Researcher: The target is a bacterial glutathione S-transferase, possibly just one domain of it. Its sequence is: MIAPRLEDCVNDLCPITRRPVSPDALTYYKGKVVGFADRQARDTFLAAMLAFETAIQPPPEVRYSMPLKKRQKELEAA
The binder is a 74-residue minibinder, and it starts as: DSEYSIMEVAKAILRVGELIAEKSDDPELKEAVRKFRRVVNELRNGEPDAEDEEKIKELAKKVWRLFLKILGLD

Predicted complex (target, then binder):
């Protein structure tokens, strides 16, 4: 519910562009405020984070609801 | 079946890694990104084996961890 604030941002420069962080391009990540130079840079980072969490290191909830049934069905088909 | 193939995931992470590594002075990140790019480029016709997938996941985790270290989130 609390909007992220530039004062709380952990980085001064956008890691993607090395330009100053914009208050319009902030996001929460791992309980901290992370910032980017523009919304395009932020969205590029978020897309990679989603891909990483979806296929490489999924959150625990995905573990419980989906992989177990898919694994069983796959083994039976083989 | 799955929304993303492992190759599409690897390309997405590599794109961000290359952008950050180009602007960063961190030699560990630059090397990790170079290794990751090489493996992604060497994959056969887009059909990685289980060993290839495991290697991709390991390199992607390393690149991602180095991103977080640069941001001070490690």
């Amino acid at each position: 519910m609390i909007a992220p604030r530039l004062e709380d941002c952990v980085n001064d420069l956008c890691p993607i562009t090395r330009r100053p962080v914009s208050p319009d391009a902030l996001t929460y990540y791992k309980g901290k405020v992370v910032g980017f130079a523009d919304r395009q840079a932020r969205d590029t980072f978020l897309a990679a984070m989603l891909a990483f969490e979806t296929a490489i290191q999924p959150p625990p909830e995905v573990r419980y609801s989906m992989p177990l049934k898919k694994r069983q069905k796959e083994l039976e088909a083989a | 079946d799955s929304e993303y193939s492992i190759m599409e995931v690897a390309k997405a992470i590599l794109r961000v890694g290359e952008l950050i590594a180009e602007k960063s002075d961190d030699p560990e990140l630059k090397e990790a990104v170079r290794k990751f790019r090489r493996v992604v480029n060497e994959l056969r016709n887009g059909e990685p084996d289980a060993e290839d997938e495991e290697k991709i996941k390991e390199l992607a985790k390393k690149v991602w961890r180095l991103f977080l270290k640069i941001l001070g989130l490690d």
Where do the two meet?

Modeller: On the target, the site combines a helical stretch from Thr44 to Ile56, strand residues Tyr29, Lys32 and Val34, and loop residues such as Pro15, Ile16 and Arg18. Much of it is greasy, with charged residues around it. The binder covers it with helix 1, helix 3 and the loop at its C-terminal end. In the starting model, binder Trp64 on helix 3 makes the most contacts, including a hydrogen bond to the target's Tyr29. Everything here, structures and rankings alike, is computed: we discuss predicted changes in binding, and nobody has measured them.

Researcher: Take the first mutant, S2Q, I13F and K57W together. Binder Ser2 is in a loop with no steady contact, Ile13 on helix 1 lies against the target's Phe52, and Lys57 on helix 3 lies against Ile56.

Modeller: It ranks far worse than the starting design, which stays the running best. The model no longer places the binder reliably, so there are no new contacts to interpret. Two of the mutations bring in large aromatic rings, which may not fit, but the three came together and none can be singled out.

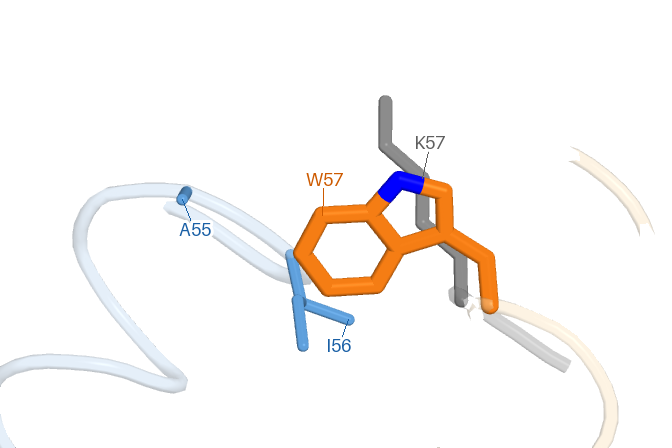
Close-up of K57W laid onto the earlier design's pose, with the old side chain gray, the new one orange and the target's Ala55 and Ile56 blue. Only one of the repeated predictions is pictured each time, with dashes for its possible hydrogen bonds; some don't hold up in repeat predictions, and the text doesn't count them.

Researcher: Next, L19R, K23N and F67I. On helix 1, binder Leu19 touches the target's Ile16 and Lys23 touches Arg18. Phe67, on helix 3, has no steady partner.

Modeller: This mutant ranks better and becomes the running best. Arg19 still rests on Ile16, Asn23 keeps Arg18 and adds a side-chain hydrogen bond to the backbone of Ile16, and Ile67 just grazes Phe45. Replacing Lys23 removes a positive charge beside the target's positive Arg18, which probably helps, though the mutations can't be separated.

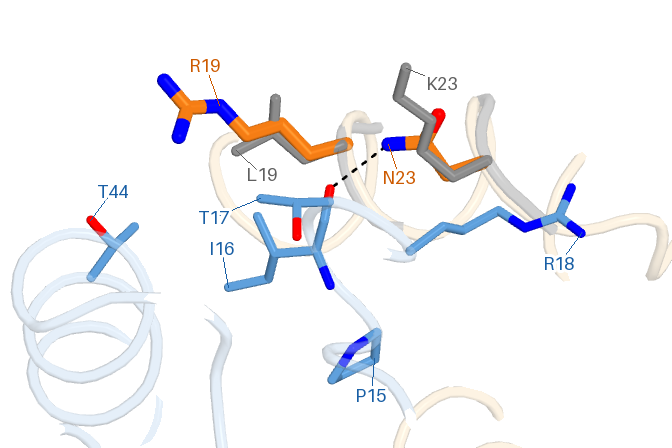
Close-up of K23N and L19R with the target's Pro15, Ile16, Thr17, Arg18 and Thr44.

Researcher: From there, Y4F, N23M and K57E. Binder Tyr4, in the N-terminal loop, touches the target's Thr54; Asn23 has the contacts you just described; Lys57 lies on Ile56.

Modeller: The outcome is about the same, so the running best stands. Phe4 reaches Leu50, Ala51 and Thr54. Met23 lies on Thr17 and Arg18, and the binder's own backbone there bonds to Arg18. Glu57 has only a marginal contact with Ile56. Gains and losses may cancel, but a trio can't show which matter.

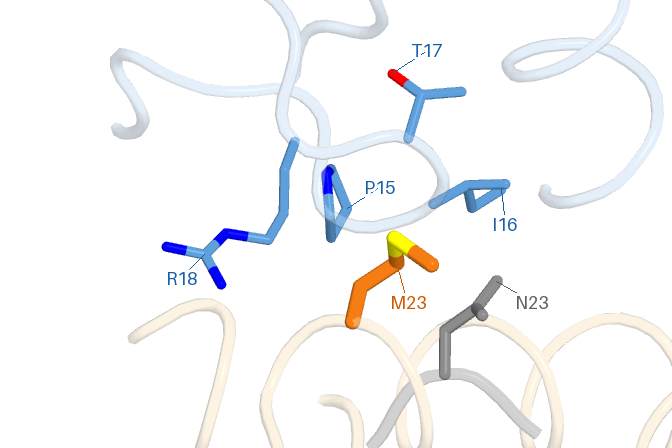
Close-up of N23M with the target's Pro15, Ile16, Thr17 and Arg18.

Researcher: What about K61R alone? Binder Lys61, on helix 3, lies along the target's Phe52 and Ile56.

Modeller: No real change in rank, and it is not carried forward. Arg61 touches the same two residues. Both side chains are long and positively charged, so the swap likely preserves what this position does.

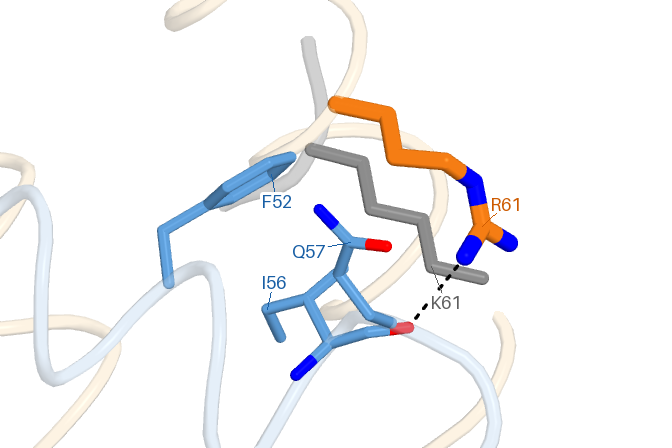
Close-up of K61R with the target's Phe52, Ile56 and Gln57.

Researcher: Then A12K, on helix 1. Binder Ala12 only skims the target's Ala48 and Ala51.

Modeller: That one ranks better, and Lys12 joins the running best. It settles against Ala51, while Arg19 gains a side-chain hydrogen bond to the backbone of Ile16. Binder Tyr4 loses Thr54. A plausible reason is size: the longer side chain covers target surface that alanine barely reaches.

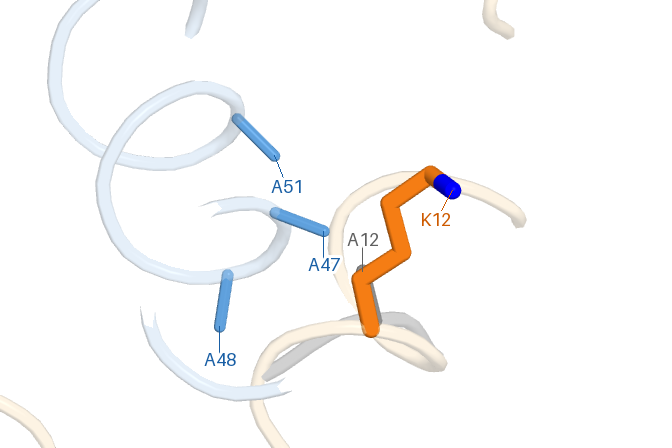
Close-up of A12K with the target's Ala47, Ala48 and Ala51.

Researcher: Consider I13M. Binder Ile13 still faces the target's Phe52.

Modeller: It ranks worse and is dropped. Met13 keeps Phe52, but around it Val9 loses Ala55 and Lys12 loses Ala51. Methionine is greasy too, so polarity isn't the issue; its longer, more flexible chain may simply suit the spot less well.

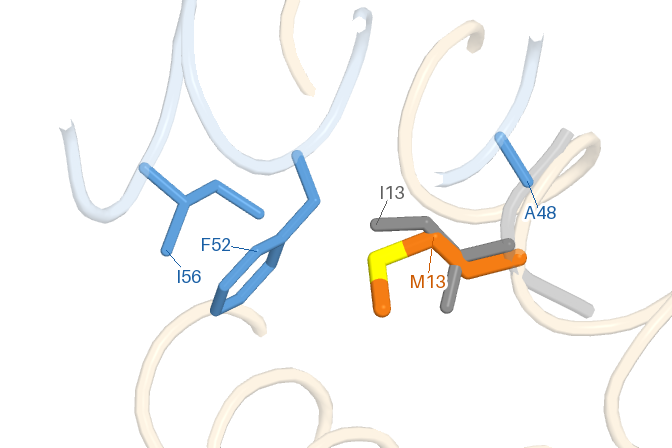
Close-up of I13M with the target's Ala48, Phe52 and Ile56.

Researcher: And E47P? Binder Glu47 is in a loop, with no steady contact to the target.

Modeller: The rank is about the same, and the running best keeps Glu47. Pro47 has no steady contact either, which fits a position away from the interface.

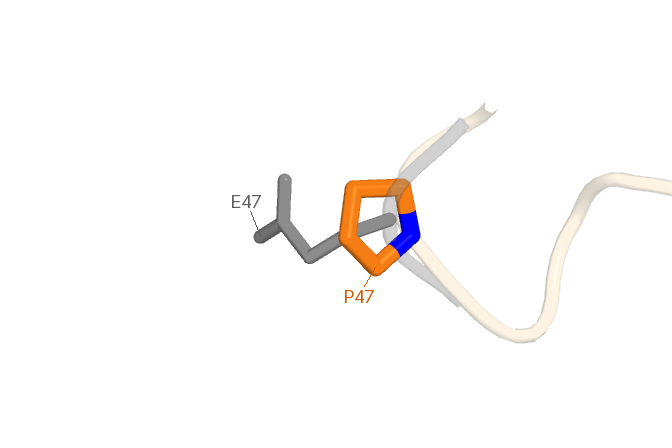
Close-up of E47P, where no target residue is close enough to be drawn.

Researcher: L71Q sits near the end of helix 3, where binder Leu71 touches the target's Pro15 and Phe45.

Modeller: This ranks worse, so Leu71 stays. Gln71 keeps Pro15 but loses Phe45, and contacts made by Lys12, Arg15 and Arg19 disappear as well. A polar amide is probably a poor substitute for a greasy side chain next to Phe45 and Pro15.

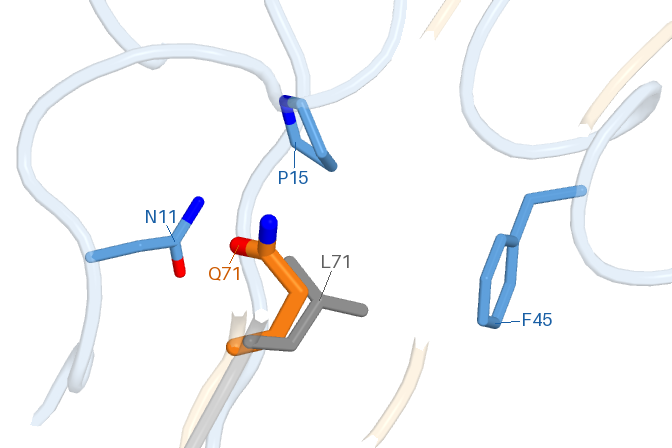
Close-up of L71Q with the target's Asn11, Pro15 and Phe45.

Researcher: Now three on helix 3: A60Y, K61I and W64M. Binder Ala60 touches the target's Ile56. Lys61 touches Phe52, Ile56 and Gln57. Trp64 bonds to Tyr29 and lies over Phe45, Ala48, Met49 and Phe52.

Modeller: The mutant falls far below the running best and is discarded. Tyr60 moves onto Phe52, Ile61 loses Gln57, and Met64 holds only Met49 and Phe52. Losing the aromatic ring and its hydrogen bond at 64 is a likely contributor, but the other two mutations may share the blame.

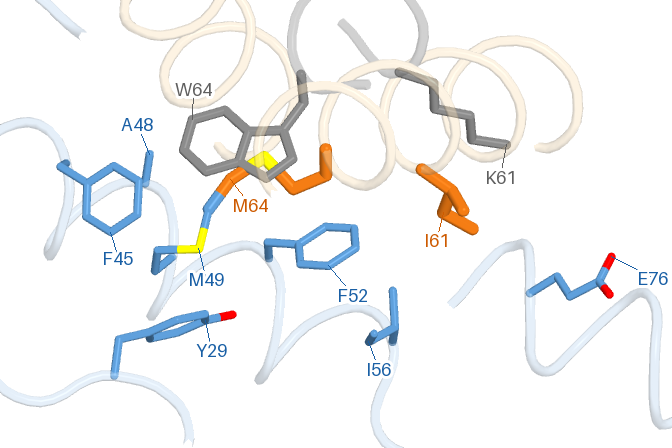
Close-up of W64M and K61I with the target's Tyr29, Phe45, Ala48, Met49, Phe52, Ile56 and Glu76.

Researcher: Does A60L on its own say more? Binder Ala60 still lies on the target's Ile56.

Modeller: It does: it ranks worse, and alanine stays. Leu60 itself touches more, both Phe52 and Ile56. Yet Val9 loses Ile56, Lys61 loses Gln57 and Leu68 loses Lys30. The bulkier side chain may be crowding its neighbours, so a contact gained at one position isn't automatically a gain overall.

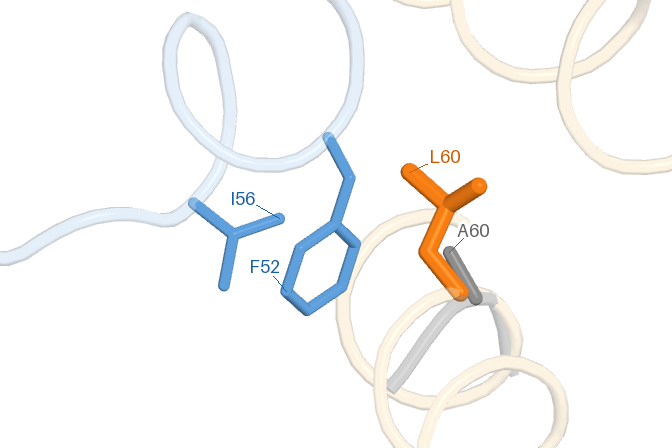
Close-up of A60L, the old binder laid onto the new pose, with the target's Phe52 and Ile56.

Researcher: L73G is in the C-terminal loop, where binder Leu73 touches the target's Tyr29 and Lys32.

Modeller: Worse again in rank, so Leu73 remains. Gly73 has only a faint contact with Lys32 and none with Tyr29. The binder's backbone at Gly72 does gain a hydrogen bond to Lys32, but that doesn't appear to make up for the missing greasy side chain.

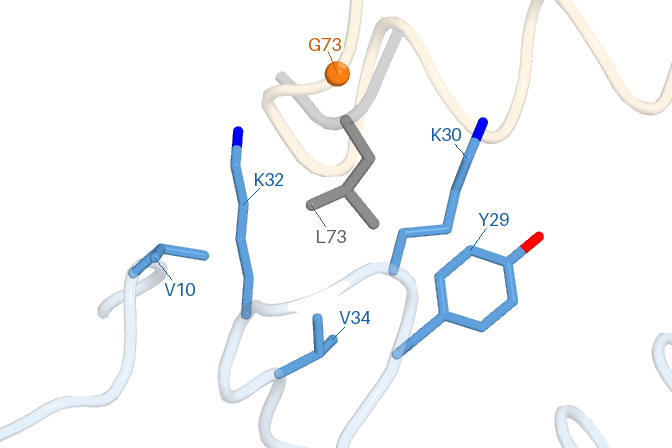
Close-up of L73G with the target's Val10, Tyr29, Lys30, Lys32 and Val34.

Researcher: L68M, then. Binder Leu68, on helix 3, covers the target's Tyr29 and Lys30.

Modeller: It comes out level with the running best, which is left unchanged. Met68 keeps both contacts and adds Phe45. Since both side chains are greasy and of similar size, either can probably do the job.

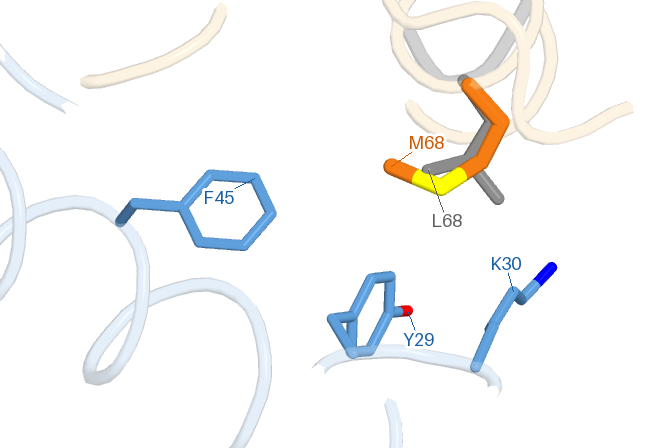
Close-up of L68M with the target's Tyr29, Lys30 and Phe45.

Researcher: D1S changes the binder's very first residue, a loop aspartate with no steady contact.

Modeller: It ranks better, and Ser1 enters the running best. Ser1 has no steady contact either, so the contacts don't explain the result. It is a gain to accept with caution.

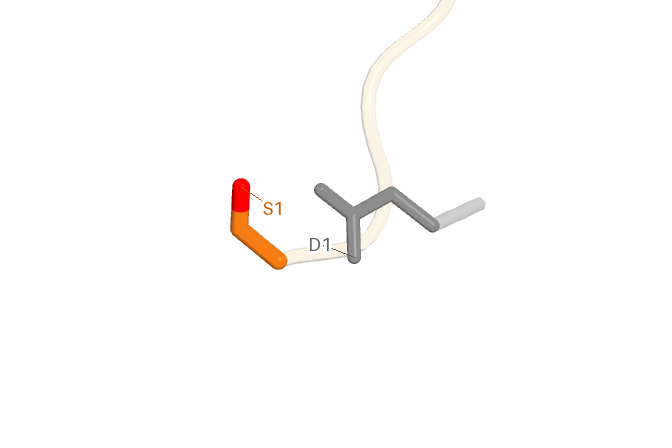
Close-up of D1S, the old binder laid onto the new pose, where no target residue is close enough to be drawn.

Researcher: Nearby is E3A. Binder Glu3 is also in the N-terminal loop, without a steady contact.

Modeller: About the same, and Glu3 is kept. Ala3 makes no steady contact. Removing a negative charge here brings no clear change, so charge alone is a weak explanation for D1S.

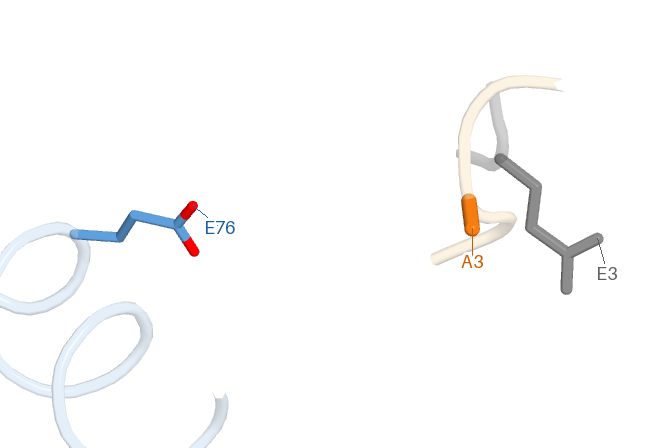
Close-up of E3A with the target's Glu76.

Researcher: Back to helix 1 with I13V. Binder Ile13 lies on the target's Phe52, as before.

Modeller: This time the rank hardly moves, and Ile13 stays. Val13 keeps Phe52. Val9 and Lys12 lose the same contacts they lose with I13M, so those losses alone don't explain that mutant's poorer rank. Valine, like isoleucine, is compact and branched, and that shape may be what suits the position.

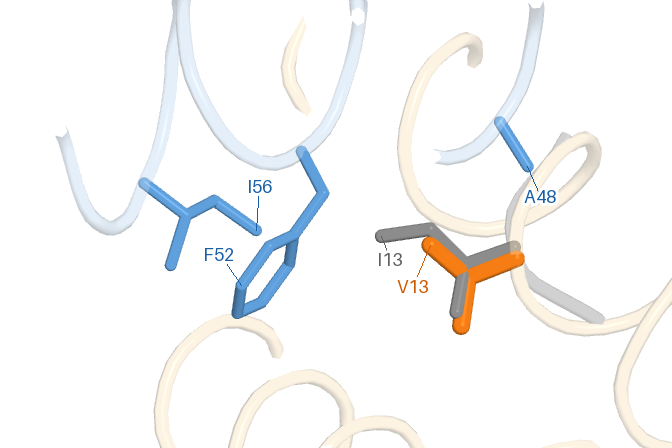
Close-up of I13V with the target's Ala48, Phe52 and Ile56.

Researcher: W64Y returns to helix 3. Binder Trp64 bonds to the target's Tyr29 and lies on Phe45, Ala48, Met49 and Phe52.

Modeller: The mutant ranks better and is the new running best. Tyr64 gives up Tyr29, Phe45 and Ala48, but keeps Met49 and Phe52 and forms hydrogen bonds to Lys30 and Glu53. On helix 1, Lys12 and Ile13 now touch Ala48. Tyrosine probably works because it stays aromatic while its hydroxyl suits the charged neighbours.

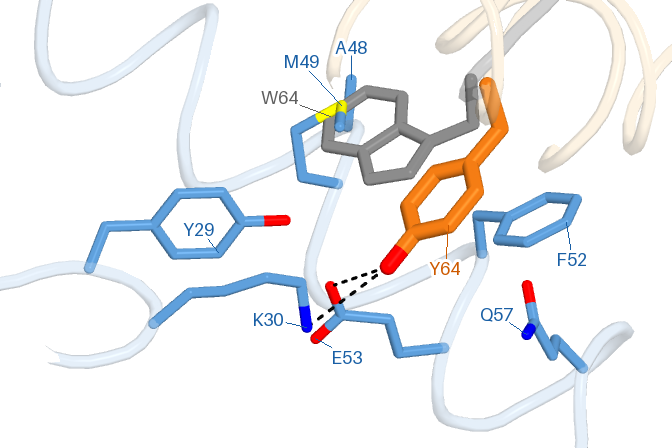
Close-up of W64Y with the target's Tyr29, Lys30, Ala48, Met49, Phe52, Glu53 and Gln57.

Researcher: And E58R, also on helix 3? Binder Glu58 has no steady contact.

Modeller: Roughly level, so Glu58 stays. Arg58 finds no steady partner, even with its charge reversed. Binder Val16 picks up Ile16, with no clear effect on rank.

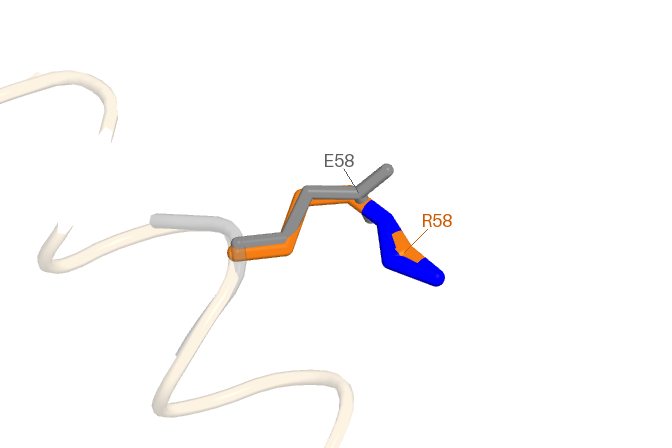
Close-up of E58R, where no target residue is close enough to be drawn.

Researcher: Which design is the overall best, then?

Modeller: The W64Y mutant, which also carries L19R, K23N, F67I, A12K and D1S. It ranks far better than the starting design, and its interface is modelled with confidence. Its sequence is: SSEYSIMEVAKKILRVGERIAENSDDPELKEAVRKFRRVVNELRNGEPDAEDEEKIKELAKKVYRLILKILGLD

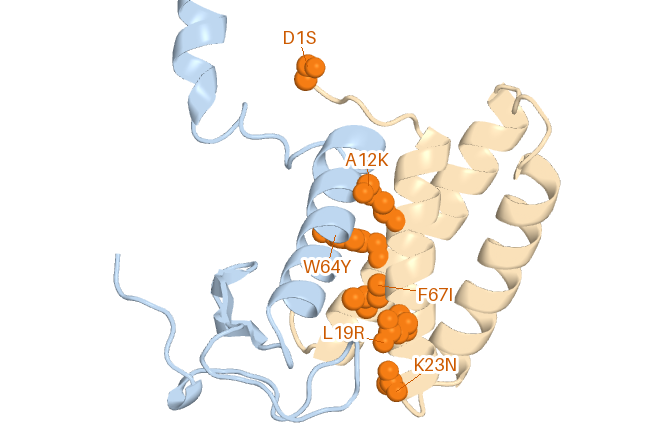
The whole final complex, with the target pale blue, the binder pale orange and the side chains that differ from the start shown as orange spheres.

Researcher: So what does this target want from a binder?

Modeller: The predictions favor a greasy core with polar groups placed where they have partners. At binder position 64, facing the target's Met49 and Phe52, they favor an aromatic residue, with tyrosine ahead of tryptophan; methionine appears only in a trio that does far worse. Position 13, against Phe52, takes isoleucine or valine, while methionine ranks worse. Position 60 should stay small: leucine ranks worse despite touching more.

At the end of helix 3 and beyond, 68 accepts leucine or methionine, 71 favors leucine over polar glutamine, and 73 needs a real side chain, leucine rather than glycine. Position 61 works with a long, positive lysine or arginine. On helix 1, lysine beats alanine at 12.

Near Ile16 and Arg18, Arg19 and Asn23 look useful, but they arrived together with Ile67, so their separate worth is unknown. Positions 3, 47 and 58, away from steady contacts, tolerate the changes tried, while the gain from Ser1 remains unexplained. What to avoid, then, is extra bulk at 60, a polar side chain at 71, a bare glycine at 73, and counting contacts as if each new one were a gain.